# Side-chain changes in a nanobody against a FeoA-like domain

The binder covers a largely hydrophobic patch of beta strands, bordered by helices and an arginine-rich loop, on a ferrous iron transporter FeoA-like domain-containing protein from Eubacteriales. None of these binders has been made or assayed, and all structures and binding effects are predictions.

Target: MVLPLSHIPPASDARIIWIASEPARREKLARQGFIPDEAVHCVCRSLRRRLFLFRVRGRLILLPRKLAGEIFAEIQR

Starting nanobody (VHH): EVQLLESGGGLVQPGGSLRLSCAASGFTIRDNIMSWVRQAPGKGPEWVSGISAGDGITYYADSVKGRFTISRDNSKNTLYLQMNSLRAEDTAVYYCARFVRIDEFYVLEYRGQGTLVTVSS

The two are predicted to dock like this:
């Protein structure tokens, strides 16, 4: 099942499928490891779901809701 | 310059308690998203707990909920982690960290050497 990163449950692993962000934002995300086929782990999200914490390439990245909603990933078992 | 100095680690038996401190300088703890992150030997960083800027809402990893409490003392610019009911799997170097804004994201910044917590019989 493919979901935006903003909808992936905490403590879940996923594989990035595609990024809908505009080209400049997509390039910035790519520098942090958000690229197709990359593994990502959803660590936590804020109580009001405005901020989302992910682990990608061993790094911890906090994304606002808008950006997390633009990255689509498949939940891994 | 930004500095984070962790302290309070040590050797403790399972079920024991420790309180970690992180003295910050070069920025105001209240104005920043602060976190405790731990790293066990041979593993990547594991986020443990966080406290939001301003209103101070606290968040915990499932592995530590009910056992650990993050707090801050804004007058001393110091972050704390109260760790109760410690287990062997809590053994790690604990780092105080802040999320800094880079472009449209927040990236975790470690500046301190961490403080070692060893939970062993």
């Amino acid at each position: 099942m493919v979901l935006p990163l903003s909808h992936i449950p905490p403590a879940s692993d996923a594989r990035i499928i595609w990024i809908a962000s505009e080209p400049a934002r997509r390039e910035k995300l790519a520098r942090q490891g958000f690229i197709p086929d990359e593994a990502v782990h959803c660590v936590c999200r804020s109580l009001r779901r405005r901020l989302f914490l992910f682990r990608v390439r061993g790094r911890l990245i906090l994304l606002p809701r808008k950006l997390a909603g633009e990255i689509f990933a498949e939940i891994q078992r | 310059e930004v500095q984070l100095l962790e302290s309070g680690g040590g050797l403790v038996q399972p079920g024991g308690s420790l309180r970690l401190s992180c003295a910050a300088s070069g920025f105001t703890i209240r104005d920043n998203i602060m976190s405790w992150v731990r790293q066990a030997p041979g593993k990547g960083p594991e986020w443990v707990s966080g406290i939001s800027a301003g209103d101070g809402i606290t968040y915990y990893a499932d592995s530590v909920k009910g056992r650990f409490t993050i707090s801050r003392d804004n007058s001393k610019n110091t972050l704390y982690l109260q760790m109760n009911s410690l287990r062997a799997e809590d053994t790690a170097v604990y780092y105080c960290a802040r999320f800094v804004r880079i472009d449209e994201f927040y990236v975790l910044e470690y500046r301190g050497q961490g403080t070692l917590v060893t939970v062993s019989s």

Numbering is sequential along each chain and follows no antibody scheme. Initially, the binder's framework residues Val37 and Trp47 and CDR1 residue Ile33 rest on the target's strands. CDR2 meets the loop, while CDR3 spans the strands and helices.

1. Y106W, in CDR3, leaves predicted affinity essentially unaltered. Tyr106 packs against target Leu62 and shares a backbone hydrogen bond with it. The tryptophan cannot be placed reliably, so its contacts are unknown. The starting sequence remains the working design.

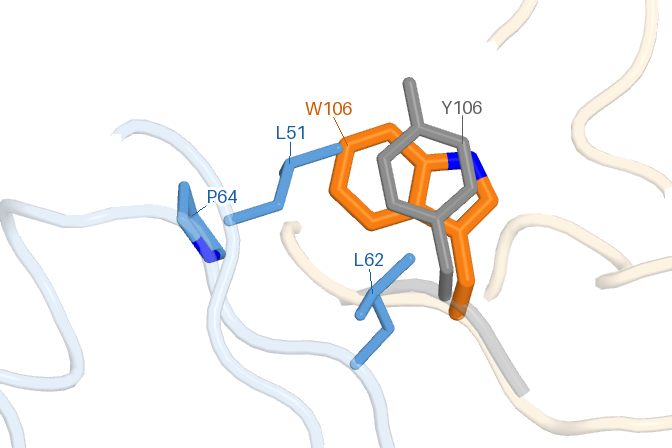
Y106W, with the old side chain gray, the new one orange, and target Leu51, Leu62 and Pro64 blue. In every panel, a dashed line is a polar contact in that particular model; the description keeps to bonds found in a majority of the models.

2. F105W, also in CDR3, makes the modelled binder stickier toward the target. Phe105 lies against target Lys28, Leu29, Gln32, Leu63 and Leu67, and tryptophan keeps all of these while also reaching Ile61. The larger ring probably fills the space between helices and strand more completely. The change is carried forward.

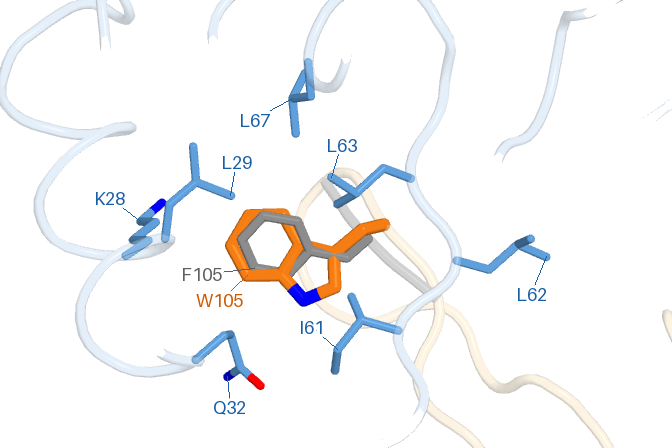
F105W with target Lys28, Leu29, Gln32, Ile61, Leu63 and Leu67.

3. Y59W, in CDR2, registers as a predicted affinity gain. In the working design, Tyr59 contacts target Cys44, Ser46 and Leu47 and hydrogen-bonds to the Leu47 backbone. Tryptophan retains only the Leu47 packing, and binder Trp47 loses contact with target Leu60. These contacts do not explain the gain, but Trp59 is kept.

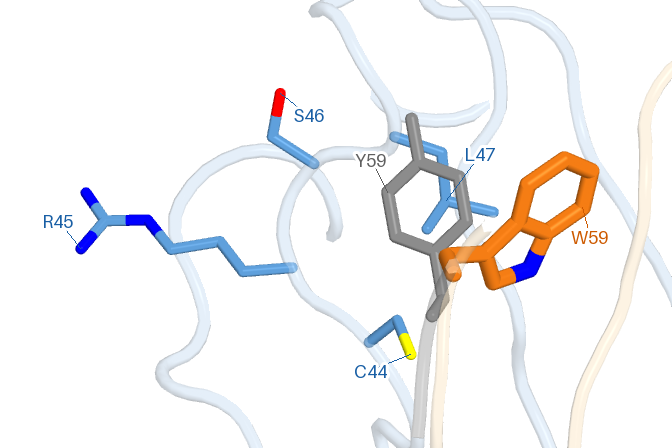
Y59W beside target Cys44, Arg45, Ser46 and Leu47.

4. The computed effect of V107A on binding is strongly unfavorable. This CDR3 valine only grazes target Gln32, Arg59, Leu60 and Ile61, and alanine still brushes the last two. So little contact is lost that the branched side chain may matter mainly for the shape of CDR3. Val107 stays.

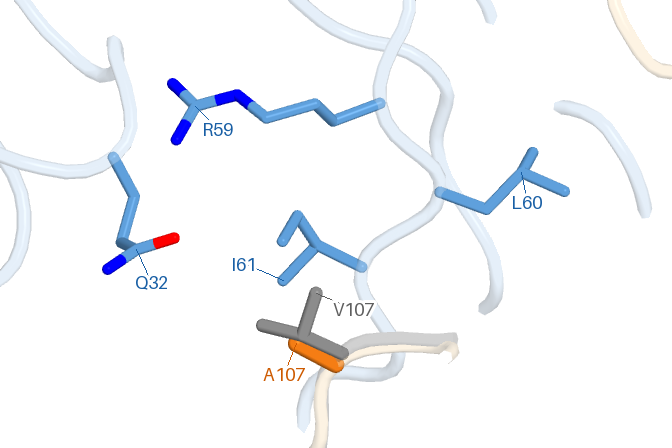
V107A near target Gln32, Arg59, Leu60 and Ile61.

5. With W105Y, predicted affinity is severely compromised. Trp105 bridges the target's helical residues and its strand residues Ile61 and Leu63, whereas the tyrosine's position is uncertain. A smaller, more polar ring plausibly serves this site less well, and the working design keeps tryptophan.

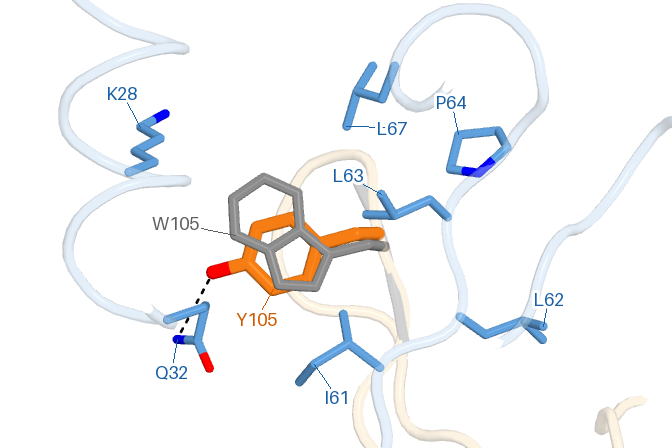
W105Y with target Lys28, Gln32, Ile61, Leu63 and Leu67.

6. I57D, in CDR2, is expected to make the binder hold the target more tightly. Isoleucine packs against target Arg48, while aspartate only skims Leu47 and Arg48. A negative charge may suit this basic loop better than a hydrocarbon does, although no salt bridge appears at this stage. Asp57 joins the working design.

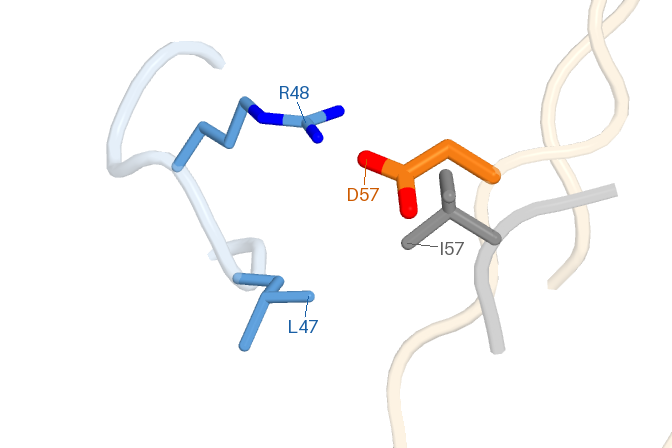
I57D beside target Leu47 and Arg48.

7. E104G, in CDR3, is flagged as a large predicted affinity loss. Glu104 lies against target Arg25 and forms a salt bridge with it, but glycine makes only glancing contact with Arg25, Pro64 and Leu67. Losing the charge pair is the likely cost, perhaps compounded by a floppier backbone. Glutamate is retained.

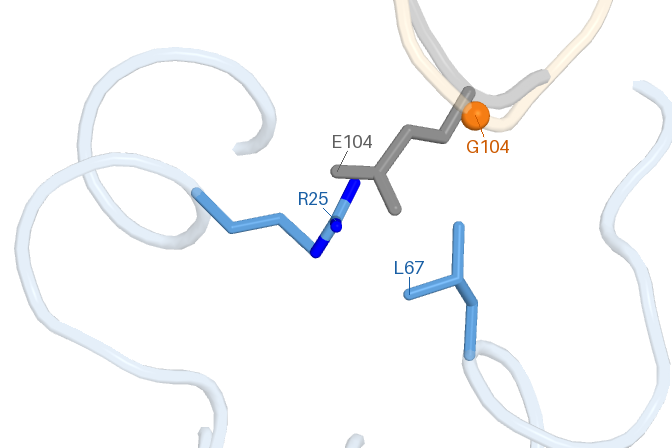
E104G with target Arg25 and Leu67.

8. Y106S has a strongly unfavorable modelled effect on binding. Serine preserves the backbone hydrogen bond to target Leu62 but gives up the packing against it. The main-chain bond alone appears insufficient, and Tyr106 stays.

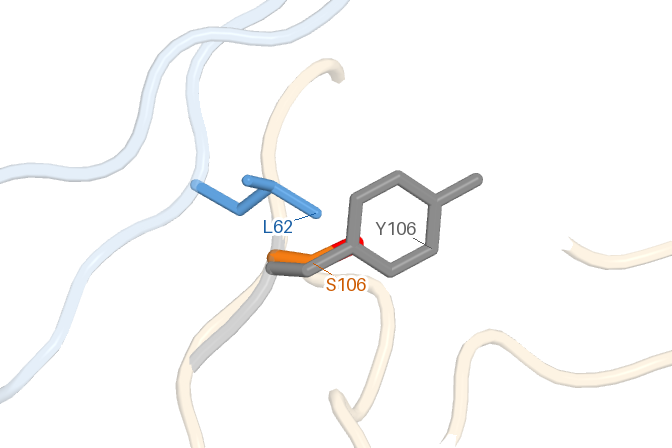
Y106S beside target Leu62.

9. Y106R compromises predicted affinity, though less severely. Arginine likewise keeps the backbone bond to target Leu62 without reproducing tyrosine's packing. A long, charged chain seems a poor substitute for a ring beside this leucine, and the change is dropped.

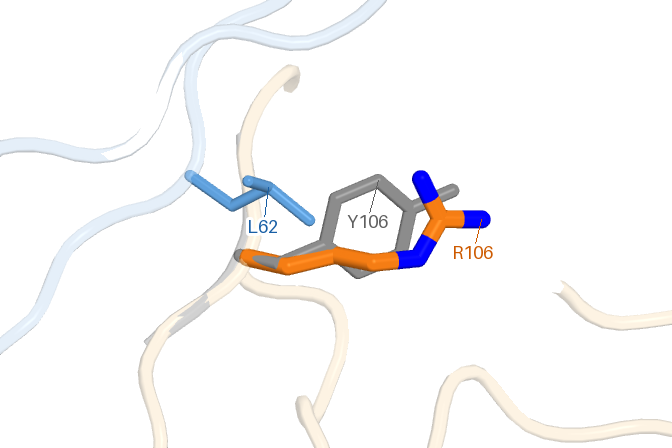
Y106R beside target Leu62.

10. F99Y, in CDR3, leaves the modelled binder less sticky. Phe99 touches both Leu53 and Leu62 of the target, while tyrosine holds only Leu62. The added hydroxyl is probably hard to accommodate on this hydrophobic surface. Phenylalanine remains.

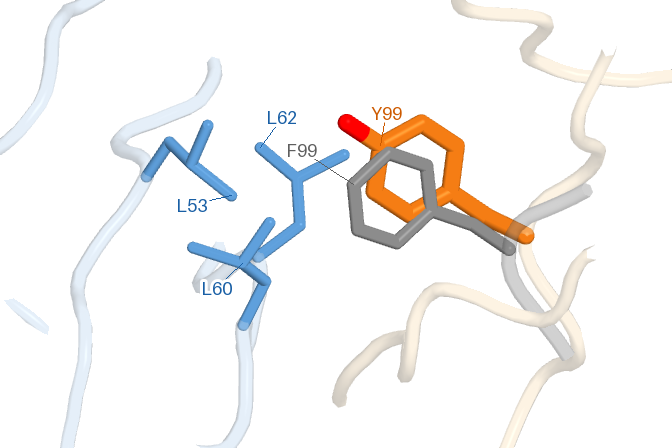
F99Y with target Leu53, Leu60 and Leu62.

11. W105G registers as a large loss of computed affinity. Tryptophan's broad packing gives way to faint contacts with target Leu62, Leu63, Pro64 and Leu67, and binder Asp103 loses its salt bridge to target Lys28. Binder Ile102 now reaches target Gln32, and binder Glu104 reaches target Lys28 and Leu29, but these neighbors apparently cannot replace the ring. Trp105 stays.

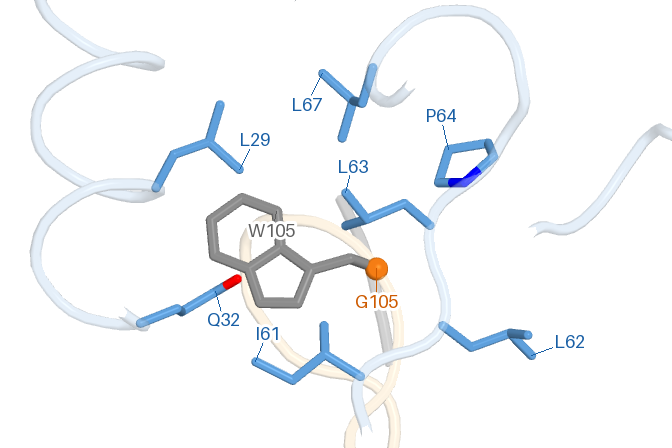
W105G with target Leu29, Gln32, Ile61, Leu62, Leu63, Pro64 and Leu67.

12. The predicted effect of Y106M on binding is strongly unfavorable. Methionine keeps both the backbone hydrogen bond and the packing with target Leu62, so the contacts do not account for the drop. Together with serine and arginine, it suggests a preference for a flat, rigid aromatic group. The working design is unchanged.

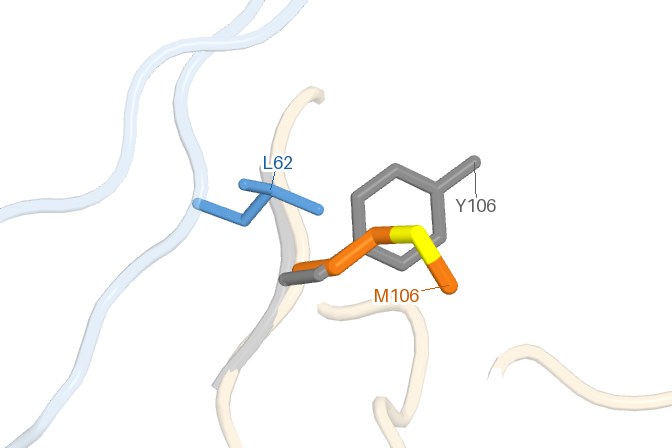
Y106M beside target Leu62.

13. W59Y, a return to the starting residue, lowers predicted affinity. Trp59 at this point rests on target Ser46, and tyrosine touches both Cys44 and Ser46. However, binder Leu108 loses its backbone hydrogen bond to target Leu60, which hints that position 59 influences how the whole nanobody sits. Tryptophan is kept.

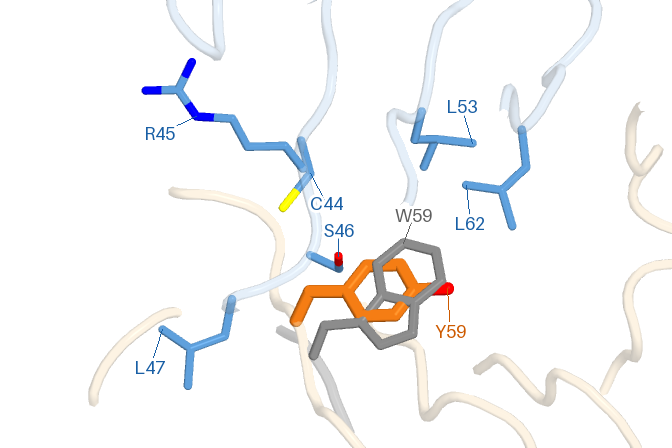
W59Y with target Cys44, Arg45, Ser46, Leu47, Leu53 and Leu62.

14. S52D/Y106W, spanning CDR2 and CDR3, makes the modelled binder stickier. Ser52 scarcely reaches target Leu51, whereas Asp52 forms a salt bridge with target Arg50. Trp106 keeps tyrosine's interactions with target Leu62 and adds packing against Leu51. Binder Asp55 also pairs with target Arg50, and binder Asp57 gains hydrogen bonds to target Ser46 and the Leu47 backbone. Y106W alone is neutral in the starting background, but neither change is isolated in this one, so the gain belongs to the pair. Both are carried forward.

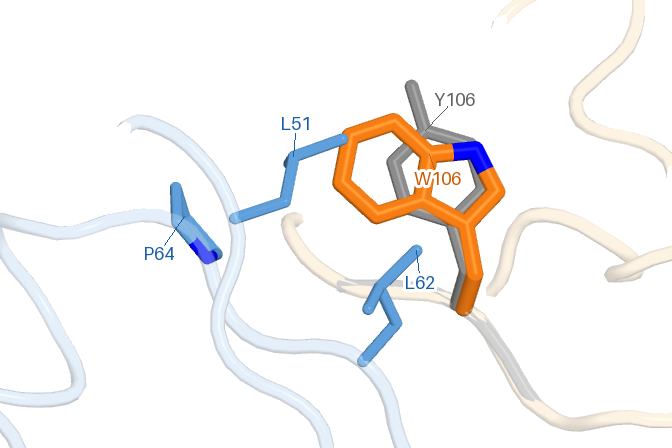
Y106W with target Leu51, Leu62 and Pro64.

15. D57A is flagged as a predicted affinity loss. Asp57 now hydrogen-bonds to target Ser46 and the backbones of Leu47 and Arg48, packs against Arg48 and forms a salt bridge with Arg50. Alanine keeps only the packing. Binder Thr58 also loses its backbone bond to target Leu47, and binder Trp59 loses target Arg45 and Leu62. The polar side chain probably helps hold CDR2 against the loop, and Asp57 stays.

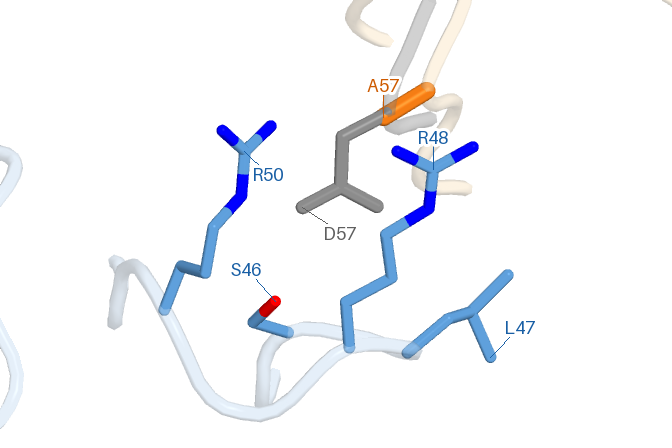
D57A with target Ser46, Leu47, Arg48 and Arg50.

16. D52S/W105Y has a strongly unfavorable computed effect on binding. Ser52 gives up the salt bridge to target Arg50 and finds no lasting partner. Tyr105 hydrogen-bonds to target Gln32 and packs against Gln32, Leu63 and Leu67, but misses Lys28, Leu29 and Ile61. Binder Glu104 picks up target Leu67, while hydrogen bonds are lost from binder Asp57 to target Ser46 and Leu47, and from binder Thr58 to Leu47. W105Y is already damaging alone in an earlier background, so the share due to D52S is unclear. Neither is kept.

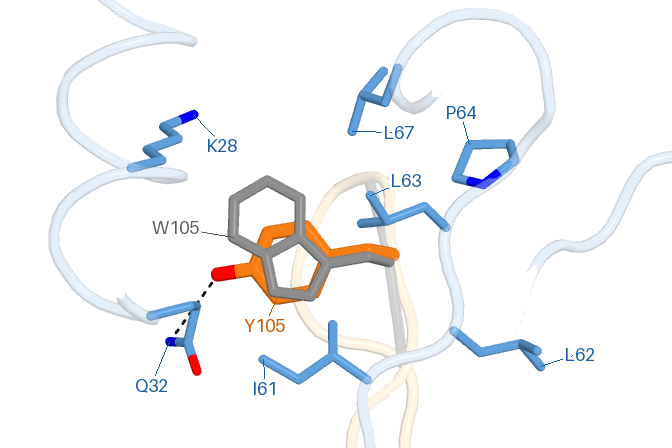
W105Y with target Lys28, Gln32, Ile61, Leu63 and Leu67.

17. D57Y leaves predicted affinity about where it is. Tyrosine keeps a hydrogen bond to target Ser46 and trades aspartate's other polar contacts for packing along Ser46, Arg48 and Arg49. Binder Asp52 switches its salt bridge from target Arg50 to Arg49, which binder Asp55 also engages. Binder Ile33 and Trp47 lose target Leu62 and Leu60, respectively. Gains and losses seem to cancel, suggesting that position 57 need not be charged. The working design keeps aspartate.

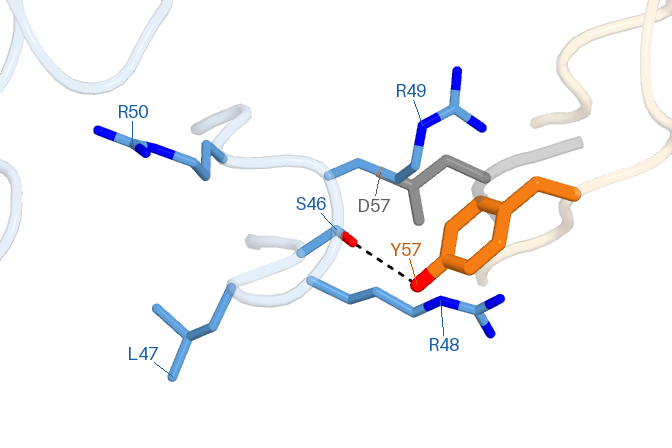
D57Y with target Ser46, Leu47, Arg48, Arg49 and Arg50.

The best design overall is design 14, which carries S52D/I57D/Y59W/F105W/Y106W relative to the start. It is predicted to bind far better than the starting nanobody, and its interface is modelled with confidence.

Final sequence: EVQLLESGGGLVQPGGSLRLSCAASGFTIRDNIMSWVRQAPGKGPEWVSGIDAGDGDTWYADSVKGRFTISRDNSKNTLYLQMNSLRAEDTAVYYCARFVRIDEWWVLEYRGQGTLVTVSS

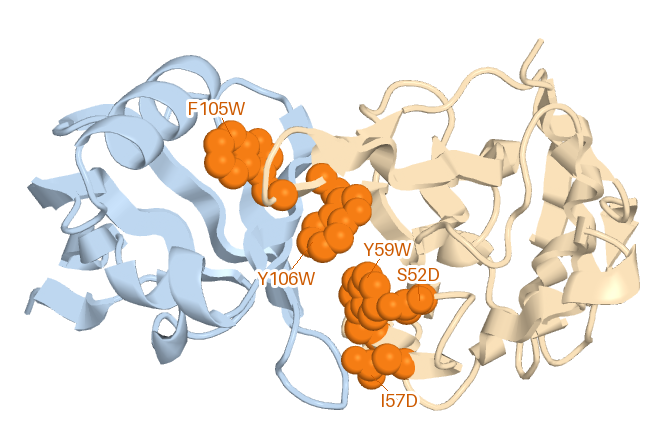
The final complex, with the target pale blue, the binder pale orange and side chains that differ from the start as orange spheres.

The predictions favor a binder that covers the target's hydrophobic strands with aromatic side chains and meets the basic edges with acids. In CDR3, that means tryptophan at 105 between helices and strand, tyrosine or tryptophan at 106 over target Leu62, phenylalanine at 99 and valine at 107. Backbone hydrogen bonds from binder positions 106 and 108 fasten the loop to target Leu62 and Leu60, while binder Ile33 and Trp47 extend the hydrophobic cover.

At the helical edge, binder Asp103 and Glu104 pair with target Lys28 and Arg25. At the loop, the models favor tryptophan at binder position 59, aspartates at 52 and 55 facing the target's arginines, and a hydrogen-bonding residue at 57, either aspartate or tyrosine. They disfavor shrinking binder positions 105 or 107, removing the ring at 106, adding a hydroxyl at 99, and stripping the polar side chains from 57 or 104.